The target was a nucleic-acid-binding protein from Nocardiopsaceae, implicated in transcription termination.

Target sequence (possibly a single domain): MSPRGRMGDNSAAPVRTCVGCKSKAAQSDLIRLALDGDAVVCDHARRLPGRGAYLHPDRRCWEAAQRRQVWPRVFRVKRALDISPAAEWFAAV

Starting nanobody binder, numbered sequentially along the chain: QLQLVESGGGLVQAGGSMRLSCAASRNVRLYLVGWHRQAPGKQRELVAKIIFSNTKYADSVKGRFTISRDNTKNTVYLQMNSLKVEDTAVYYCAALDVFTKESYWGQGTQVTVSS

Computed backbone of the complex, before any changes:
Amino acid sequence: MSPRGRMGDNSAAPVRTCVGCKSKAAQSDLIRLALDGDAVVCDHARRLPGRGAYLHPDRRCWEAAQRRQVWPRVFRVKRALDISPAAEWFAAV
Amino acid sequence: QLQLVESGGGLVQAGGSMRLSCAASRNVRLYLVGWHRQAPGKQRELVAKIIFSNTKYADSVKGRFTISRDNTKNTVYLQMNSLKVEDTAVYYCAALDVFTKESYWGQGTQVTVSS
């Protein structure tokens, strides 16, 4: 179901691009990744401040993002990041 | 404690269709929910899984089975079309909390496909 503006519909979710497969999806269908210090974590409750990156909860999208080494670019940082928390999450899905 | 109750199983002729339901005792949006099946003498196998709207299927059921969810009813469905005798099994609903790694299983529902 695509988001749409219609009279009286205030529940539409924002659309985001999955950083793995590059397809657009409703934000509610994606897992948000965010920085907690130097760690890339899954922030499904959207509690962490700052820039988020969005992925389908799909190991293939995770692997595509890893192959392209997207994390410094998407978070706009120049330092090494600890991807272990996110990697552990995607190993379970 | 999350409880899962399957329903919808029964006897169906090959080529027929059947929909299984997995009613959850509370919201399961943040769980990886799956259907598994176990045929007599076989190991239990994953059939389909869903988290949010993202779905995956075993190769043996792709194009024939569809997993879906209705969050307003806390229910996950498995629509099974073009059923084959090989689909005969007890079907189980399972939910995995991907953060705590806790898993929850239903009691199972029998699906029997006759030729």

All structures and binding outcomes described here were predicted by computation, and none was measured.

## Step 1: Phe52 to Tyr

Editing Phe52 to Tyr in the binder's CDR2 was predicted to impair binding relative to the starting design, which served as the reference. Phe52 had packed against target Asp29 and Pro57, whereas the variant could not be placed reliably. The added hydroxyl may have made the ring too long or too polar for this site.

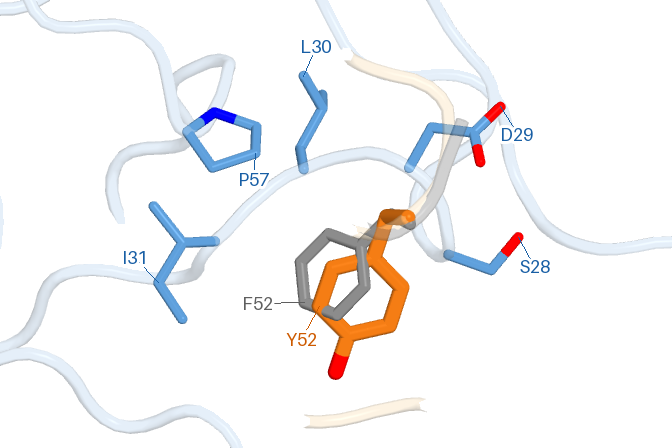
Phe52 to Tyr overlaid on the reference pose, with the old side chain gray, the new one orange and target residues, including Asp29 and Pro57, blue. In every panel, a dashed line is a polar contact in that particular model; a bond that most other predictions lack is treated as absent in the text.

## Step 2: Ile51 to Gln

Predicted affinity was lower with Ile51 to Gln, also in CDR2. Isoleucine had rested against the rings of target Pro57 and Trp89, and no dependable binding mode emerged for the variant. A polar amide probably suited these largely nonpolar surfaces less well than a branched hydrocarbon.

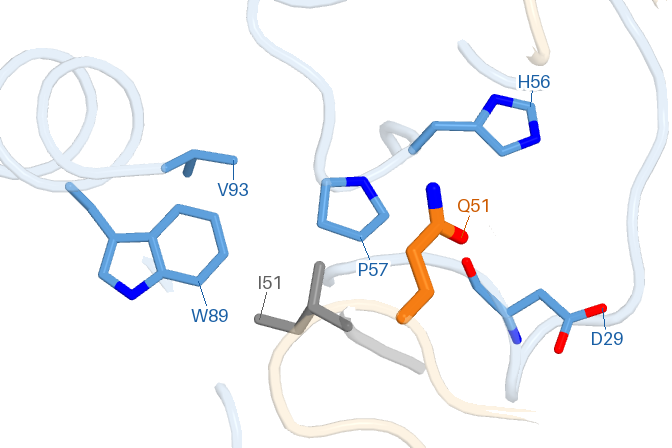
Ile51 to Gln, with target Pro57, Trp89 and Val93.

## Step 3: Arg29 to Ser

The CDR1 edit Arg29 to Ser was predicted to destabilize the complex. Arginine had donated a hydrogen bond to the backbone of target Ser28. Serine has far less reach, but the variant's position on the target was uncertain, so the decline could not be attributed to that bond.

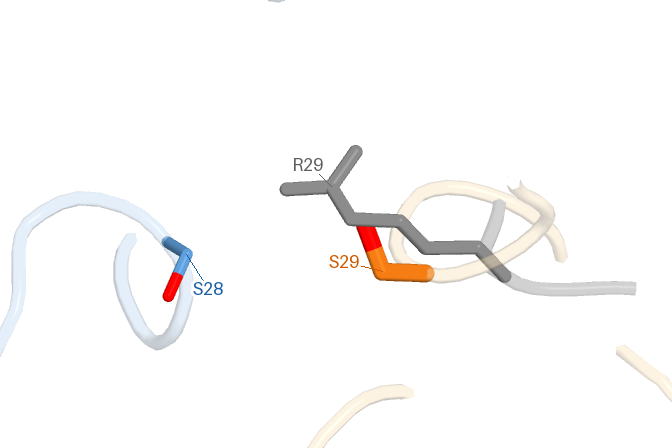
Arg29 to Ser beside target Ser28.

## Step 4: Ser53 to Val

Ser53 to Val in CDR2 lowered predicted affinity. The serine had formed a hydrogen bond with target Asp29, while the variant had no well-defined interface. Valine lacks a hydroxyl and would presumably have left a nonpolar group beside a carboxylate that favors hydrogen-bond donors or water.

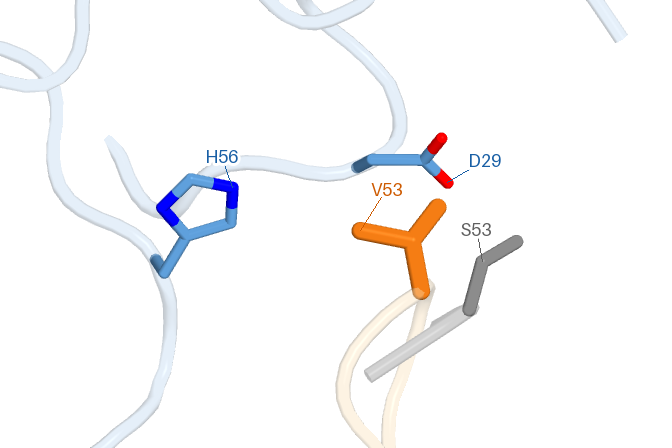
Ser53 to Val on the reference pose, with target Asp29 and His56.

## Step 5: Ile51 to Tyr

The edit Ile51 to Tyr was predicted to impair binding. No reliable arrangement replaced the packing of isoleucine against target Pro57 and Trp89. Together with the glutamine result, this suggested that the position needed a side chain both nonpolar and moderate in size.

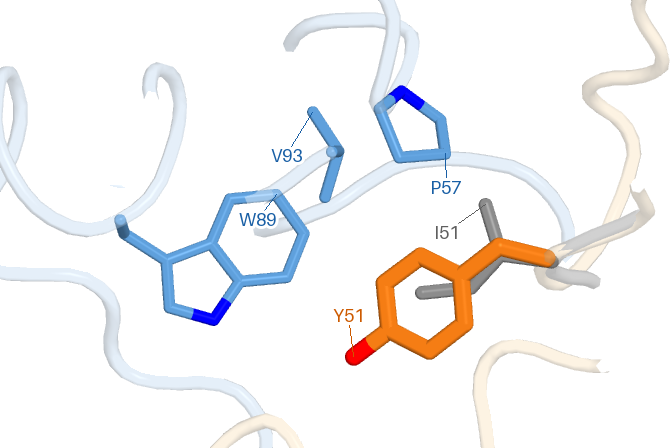
Ile51 to Tyr on the reference pose, near target Pro57, Trp89 and Val93.

## Step 6: Asn54 to Tyr

With Asn54 to Tyr in CDR2, the complex was predicted to be less stable. Asparagine had hydrogen-bonded to the backbone of target Asp29 and lain against target Pro57. The variant's contacts were unresolved, but a large ring was unlikely to reproduce the geometry of the short amide.

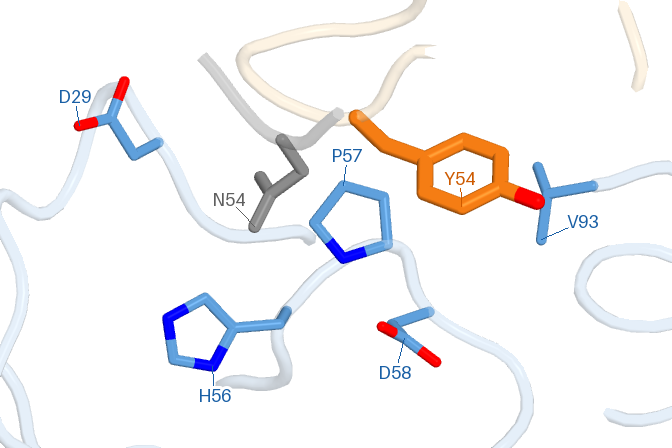
Asn54 to Tyr, with target Asp29, Pro57 and Asp58.

## Step 7: Phe52 to His

Phe52 to His gave a lower predicted affinity. The phenyl ring had contacted target Asp29 and Pro57, and the histidine variant could not be positioned with confidence. Since histidine is smaller than phenylalanine and tyrosine is larger, added polarity was a plausible shared drawback.

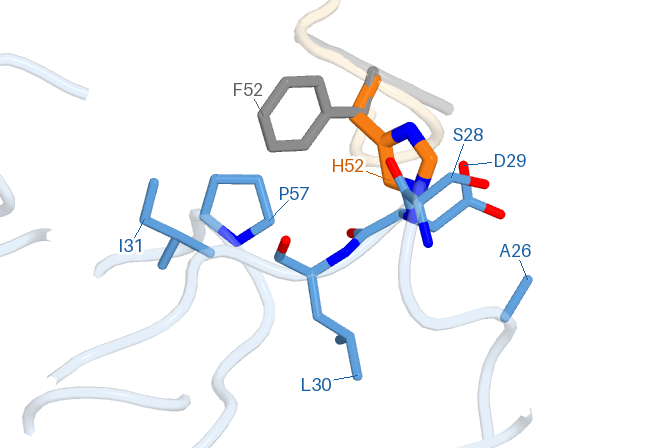
Phe52 to His on the reference pose, with target Asp29, Ile31 and Pro57.

## Step 8: Asn54 to Asp

Changing Asn54 to Asp was predicted to destabilize the complex, and the binding geometry became uncertain. Aspartate resembles asparagine in shape, but its side chain cannot donate a hydrogen bond to the backbone of target Asp29. Its negative charge may also have been unwelcome near target Asp29 and Asp58.

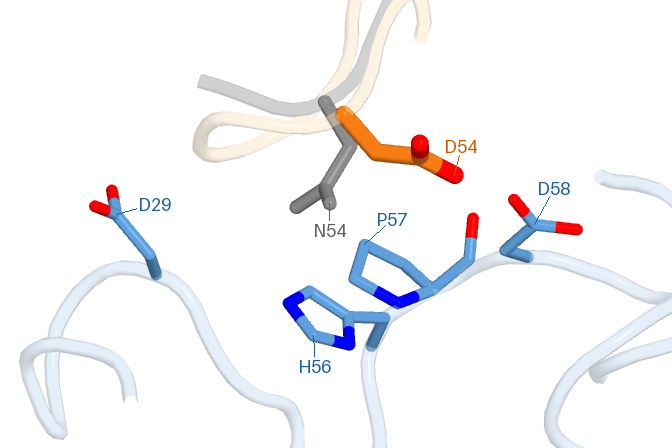
Asn54 to Asp on the reference pose, near target Asp29, Pro57 and Asp58.

## Step 9: Val98 to Phe

In CDR3, Val98 to Phe was predicted to impair binding. Valine had sat against target Trp89 and Ala92, whereas the variant yielded no trustworthy model of the interface. Both side chains are hydrophobic, which pointed to excess bulk or unsuitable shape as the likely cause.

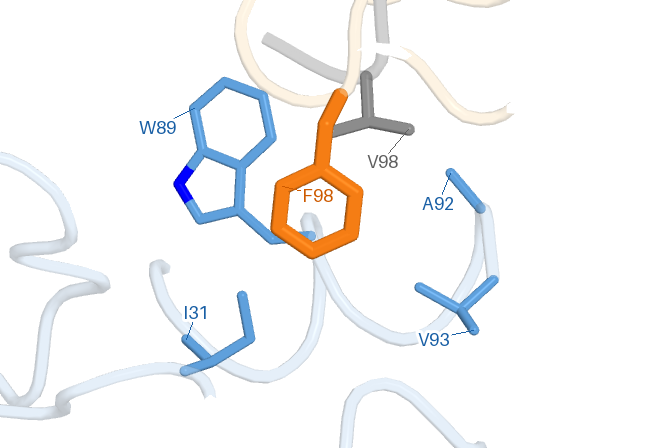
Val98 to Phe, with target Trp89, Ala92 and Val93.

## Step 10: Arg29 to Tyr

Predicted affinity fell with Arg29 to Tyr, and the starting design remained the reference. Arginine had reached the backbone of target Ser28, but no contacts could be assigned securely to tyrosine. As with serine, giving up a long, flexible polar side chain may have mattered.

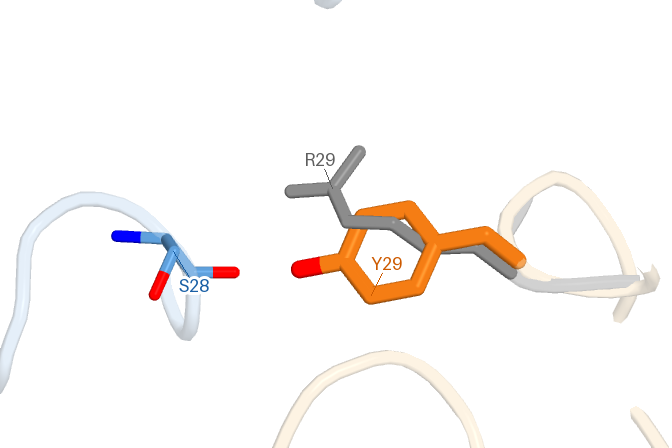
Arg29 to Tyr on the reference pose, beside target Ser28.

## Step 11: Val98 to Pro

In CDR3, Val98 to Pro was predicted to improve binding greatly, and the variant became the reference. Valine had contacted target Trp89 and Ala92, while proline packed against Trp89 and Val93.

Contacts also appeared elsewhere. Binder Phe52 reached target Ile31, binder Asn54 formed a hydrogen bond to the backbone of target Pro57, and binder Leu96 settled against target Ala92. Proline is compact, unlike the phenylalanine tried here, and its ring restricts the backbone. It may therefore have held CDR3 in a shape that seated both this loop and CDR2 more closely.

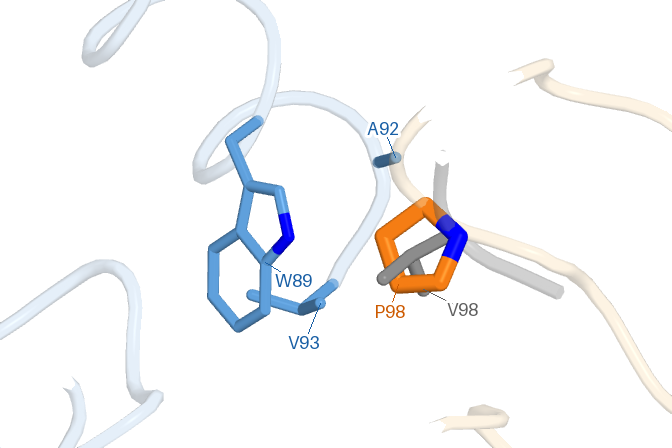
Val98 to Pro, with target Trp89, Ala92 and Val93.

## Step 12: Leu30 to Tyr

Editing the binder's Leu30 to Tyr in CDR1 lowered predicted affinity relative to the Pro98 reference. Both side chains packed against target His44, so the contacts did not explain the difference. The larger aromatic group found no additional partner, and leucine was retained.

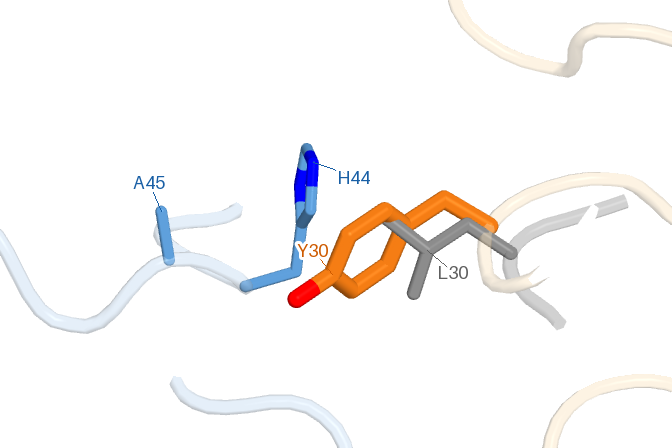
Binder Leu30 to Tyr, with target His44 and Ala45.

## Step 13: Lys101 to His

Lys101 to His in CDR3 was predicted to destabilize the complex severely. Lysine, which had formed a salt bridge with target Glu88 in the starting design, lay against target Ala92 in the reference. The variant had no reliable placement. Histidine is shorter and mostly neutral, so it probably supplied neither lysine's flexible reach nor its positive charge near the glutamate.

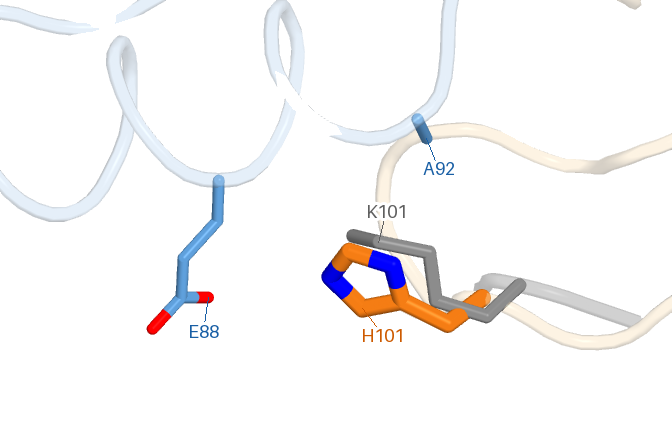
Lys101 to His, with target Glu88 and Ala92.

## Step 14: Phe52 to Leu

Predicted affinity was higher with Phe52 to Leu, and the edit joined Pro98 in the reference. Leucine touched the same target residues as phenylalanine, namely Asp29, Leu30, Ile31 and Pro57, so no new partner accounted for the gain. A smaller side chain that remained nonpolar, unlike histidine, may simply have fitted the site more comfortably.

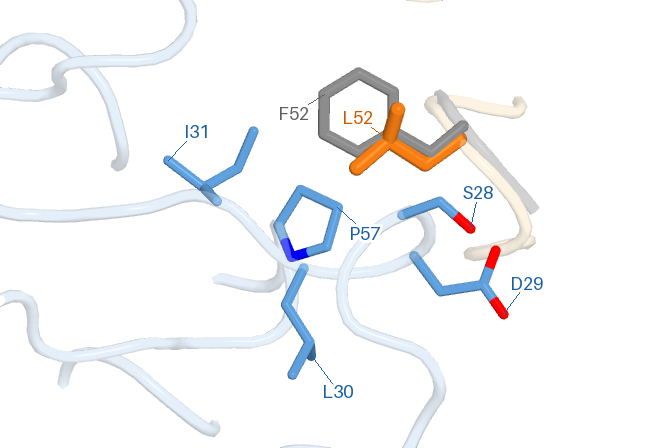
Phe52 to Leu, with target Asp29, Leu30, Ile31 and Pro57.

## Step 15: Arg29 to Gln

Arg29 to Gln left predicted affinity essentially unchanged and was not carried forward. The hydrogen bond to the backbone of target Ser28 disappeared, and glutamine made no persistent contact, so that bond appeared dispensable here. Glutamine may have preserved a flexible polar character that serine and tyrosine lacked, although those edits were made in a different reference.

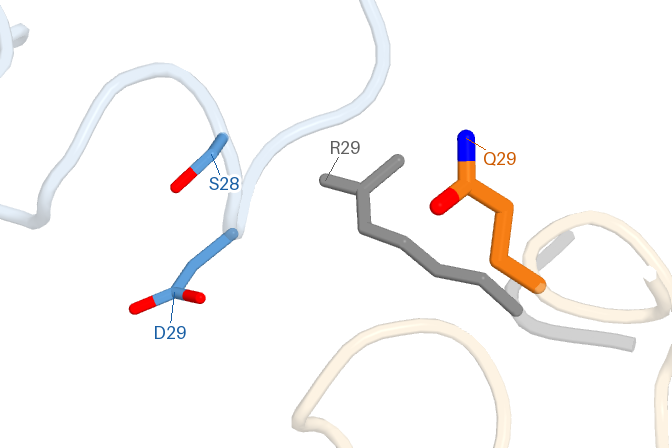
Arg29 to Gln, with target Ser28 and Asp29.

## Step 16: Phe99 to Gly

The CDR3 edit Phe99 to Gly was predicted to stabilize the complex and entered the reference alongside Leu52 and Pro98. Phenylalanine had packed against target His44 and Trp89, whereas glycine only grazed Trp89. Meanwhile, binder Lys101 gained a hydrogen bond to the backbone of target Glu88. Glycine permits backbone angles that other residues disfavor, and beside Pro98 it may have allowed a turn that was worth more than the lost aromatic packing.

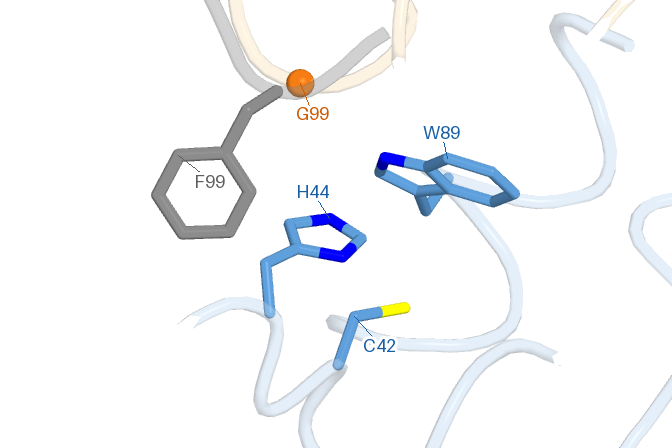
Phe99 to Gly, with target Cys42, His44 and Trp89.

## Step 17: Ser53 to Asp

Ser53 to Asp was predicted to impair binding. Aspartate still touched target Asp29, but serine's hydrogen bond gave way to two negative charges in close proximity, which probably repelled each other. This result and the earlier valine edit both suggested a preference for a small hydrogen-bond donor.

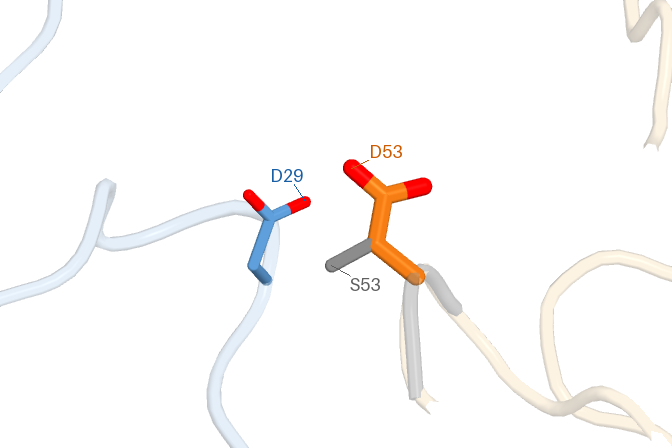
Ser53 to Asp beside target Asp29.

## Step 18: Lys101 to Val

With Lys101 to Val, predicted affinity was much lower. Lysine had both hydrogen-bonded to the backbone of target Glu88 and packed against target Ala92, while the variant's binding mode was unclear. Valine's short side chain cannot donate such a bond. As with histidine, the loss of length and positive charge was a likely cause.

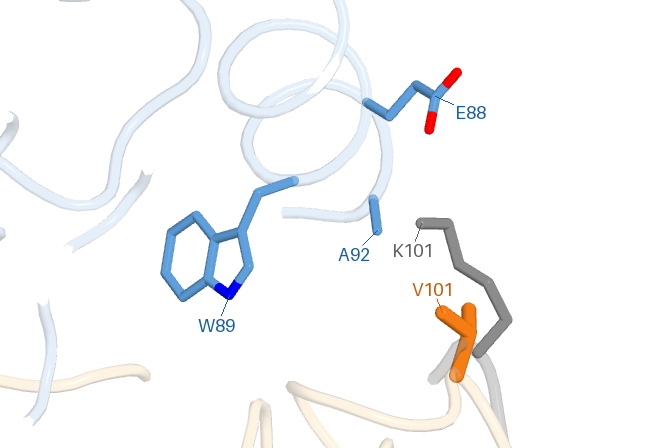
Lys101 to Val on the reference pose, with target Glu88, Trp89 and Ala92.

## Step 19: Leu52 to Trp

Editing Leu52 to Trp was predicted to destabilize the complex greatly. In this reference, leucine had contacted target Asp29, Leu30 and Pro57, and no convincing fit was obtained with tryptophan. The bulky indole probably exceeded the available space, consistent with leucine's advantage over phenylalanine.

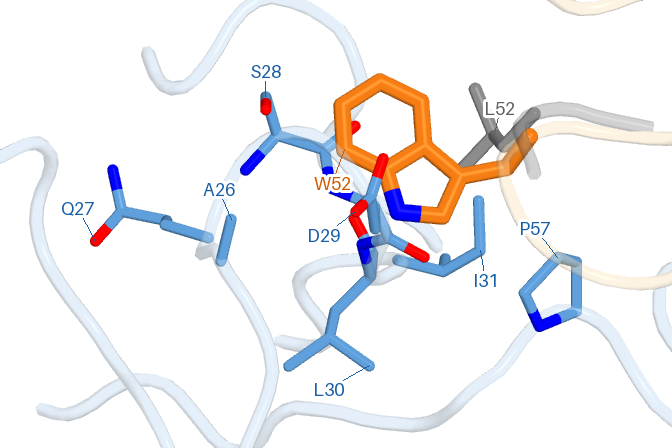
Leu52 to Trp on the reference pose, with target Asp29, Leu30, Ile31 and Pro57.

## The best design and what the predictions favored

The best design combined Phe52 to Leu, Val98 to Pro and Phe99 to Gly. Its predicted affinity was far higher than that of the starting design, and its interface was modelled with confidence.

Final binder sequence: QLQLVESGGGLVQAGGSMRLSCAASRNVRLYLVGWHRQAPGKQRELVAKIILSNTKYADSVKGRFTISRDNTKNTVYLQMNSLKVEDTAVYYCAALDPGTKESYWGQGTQVTVSS

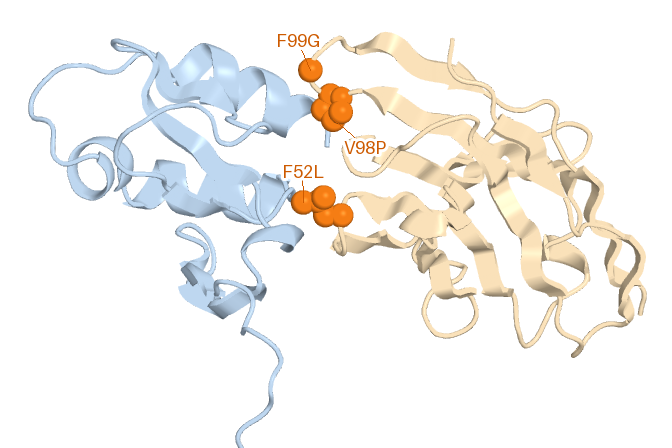
The final complex, with the target pale blue, the binder pale orange and the side chains that differ from the start shown as orange spheres.

The predictions favored an interface carried mainly by CDR2 and CDR3. In CDR2, they preferred medium-sized aliphatic residues, with Ile51 against target Pro57 and Trp89, and Leu52 against target Asp29, Leu30 and Pro57. Small neutral hydrogen-bond donors suited the next positions, with Ser53 bonding to target Asp29 and Asn54 to the backbone of target Pro57. Binder Lys49 bonded to the backbone of target Val93 and binder Lys56 formed a salt bridge with target Asp58, although neither was varied.

In CDR3, the predictions favored a compact proline at 98 against target Trp89 and Val93, glycine at 99, and a long, positively charged lysine at 101 reaching target Glu88 and Ala92. The unedited binder Leu96 also contacted Ala92. In CDR1, leucine at 30 was preferred to tyrosine against target His44, while position 29 accepted arginine or glutamine.

The predictions disfavored polar or bulky aromatic side chains at binder positions 51 and 52, large rings at 54 and 98, loss of the donor or addition of negative charge at 53 and 54, and shorter replacements for Lys101. Overall, they favored a close fit of modest side chains around target Pro57 and Trp89 over added bulk.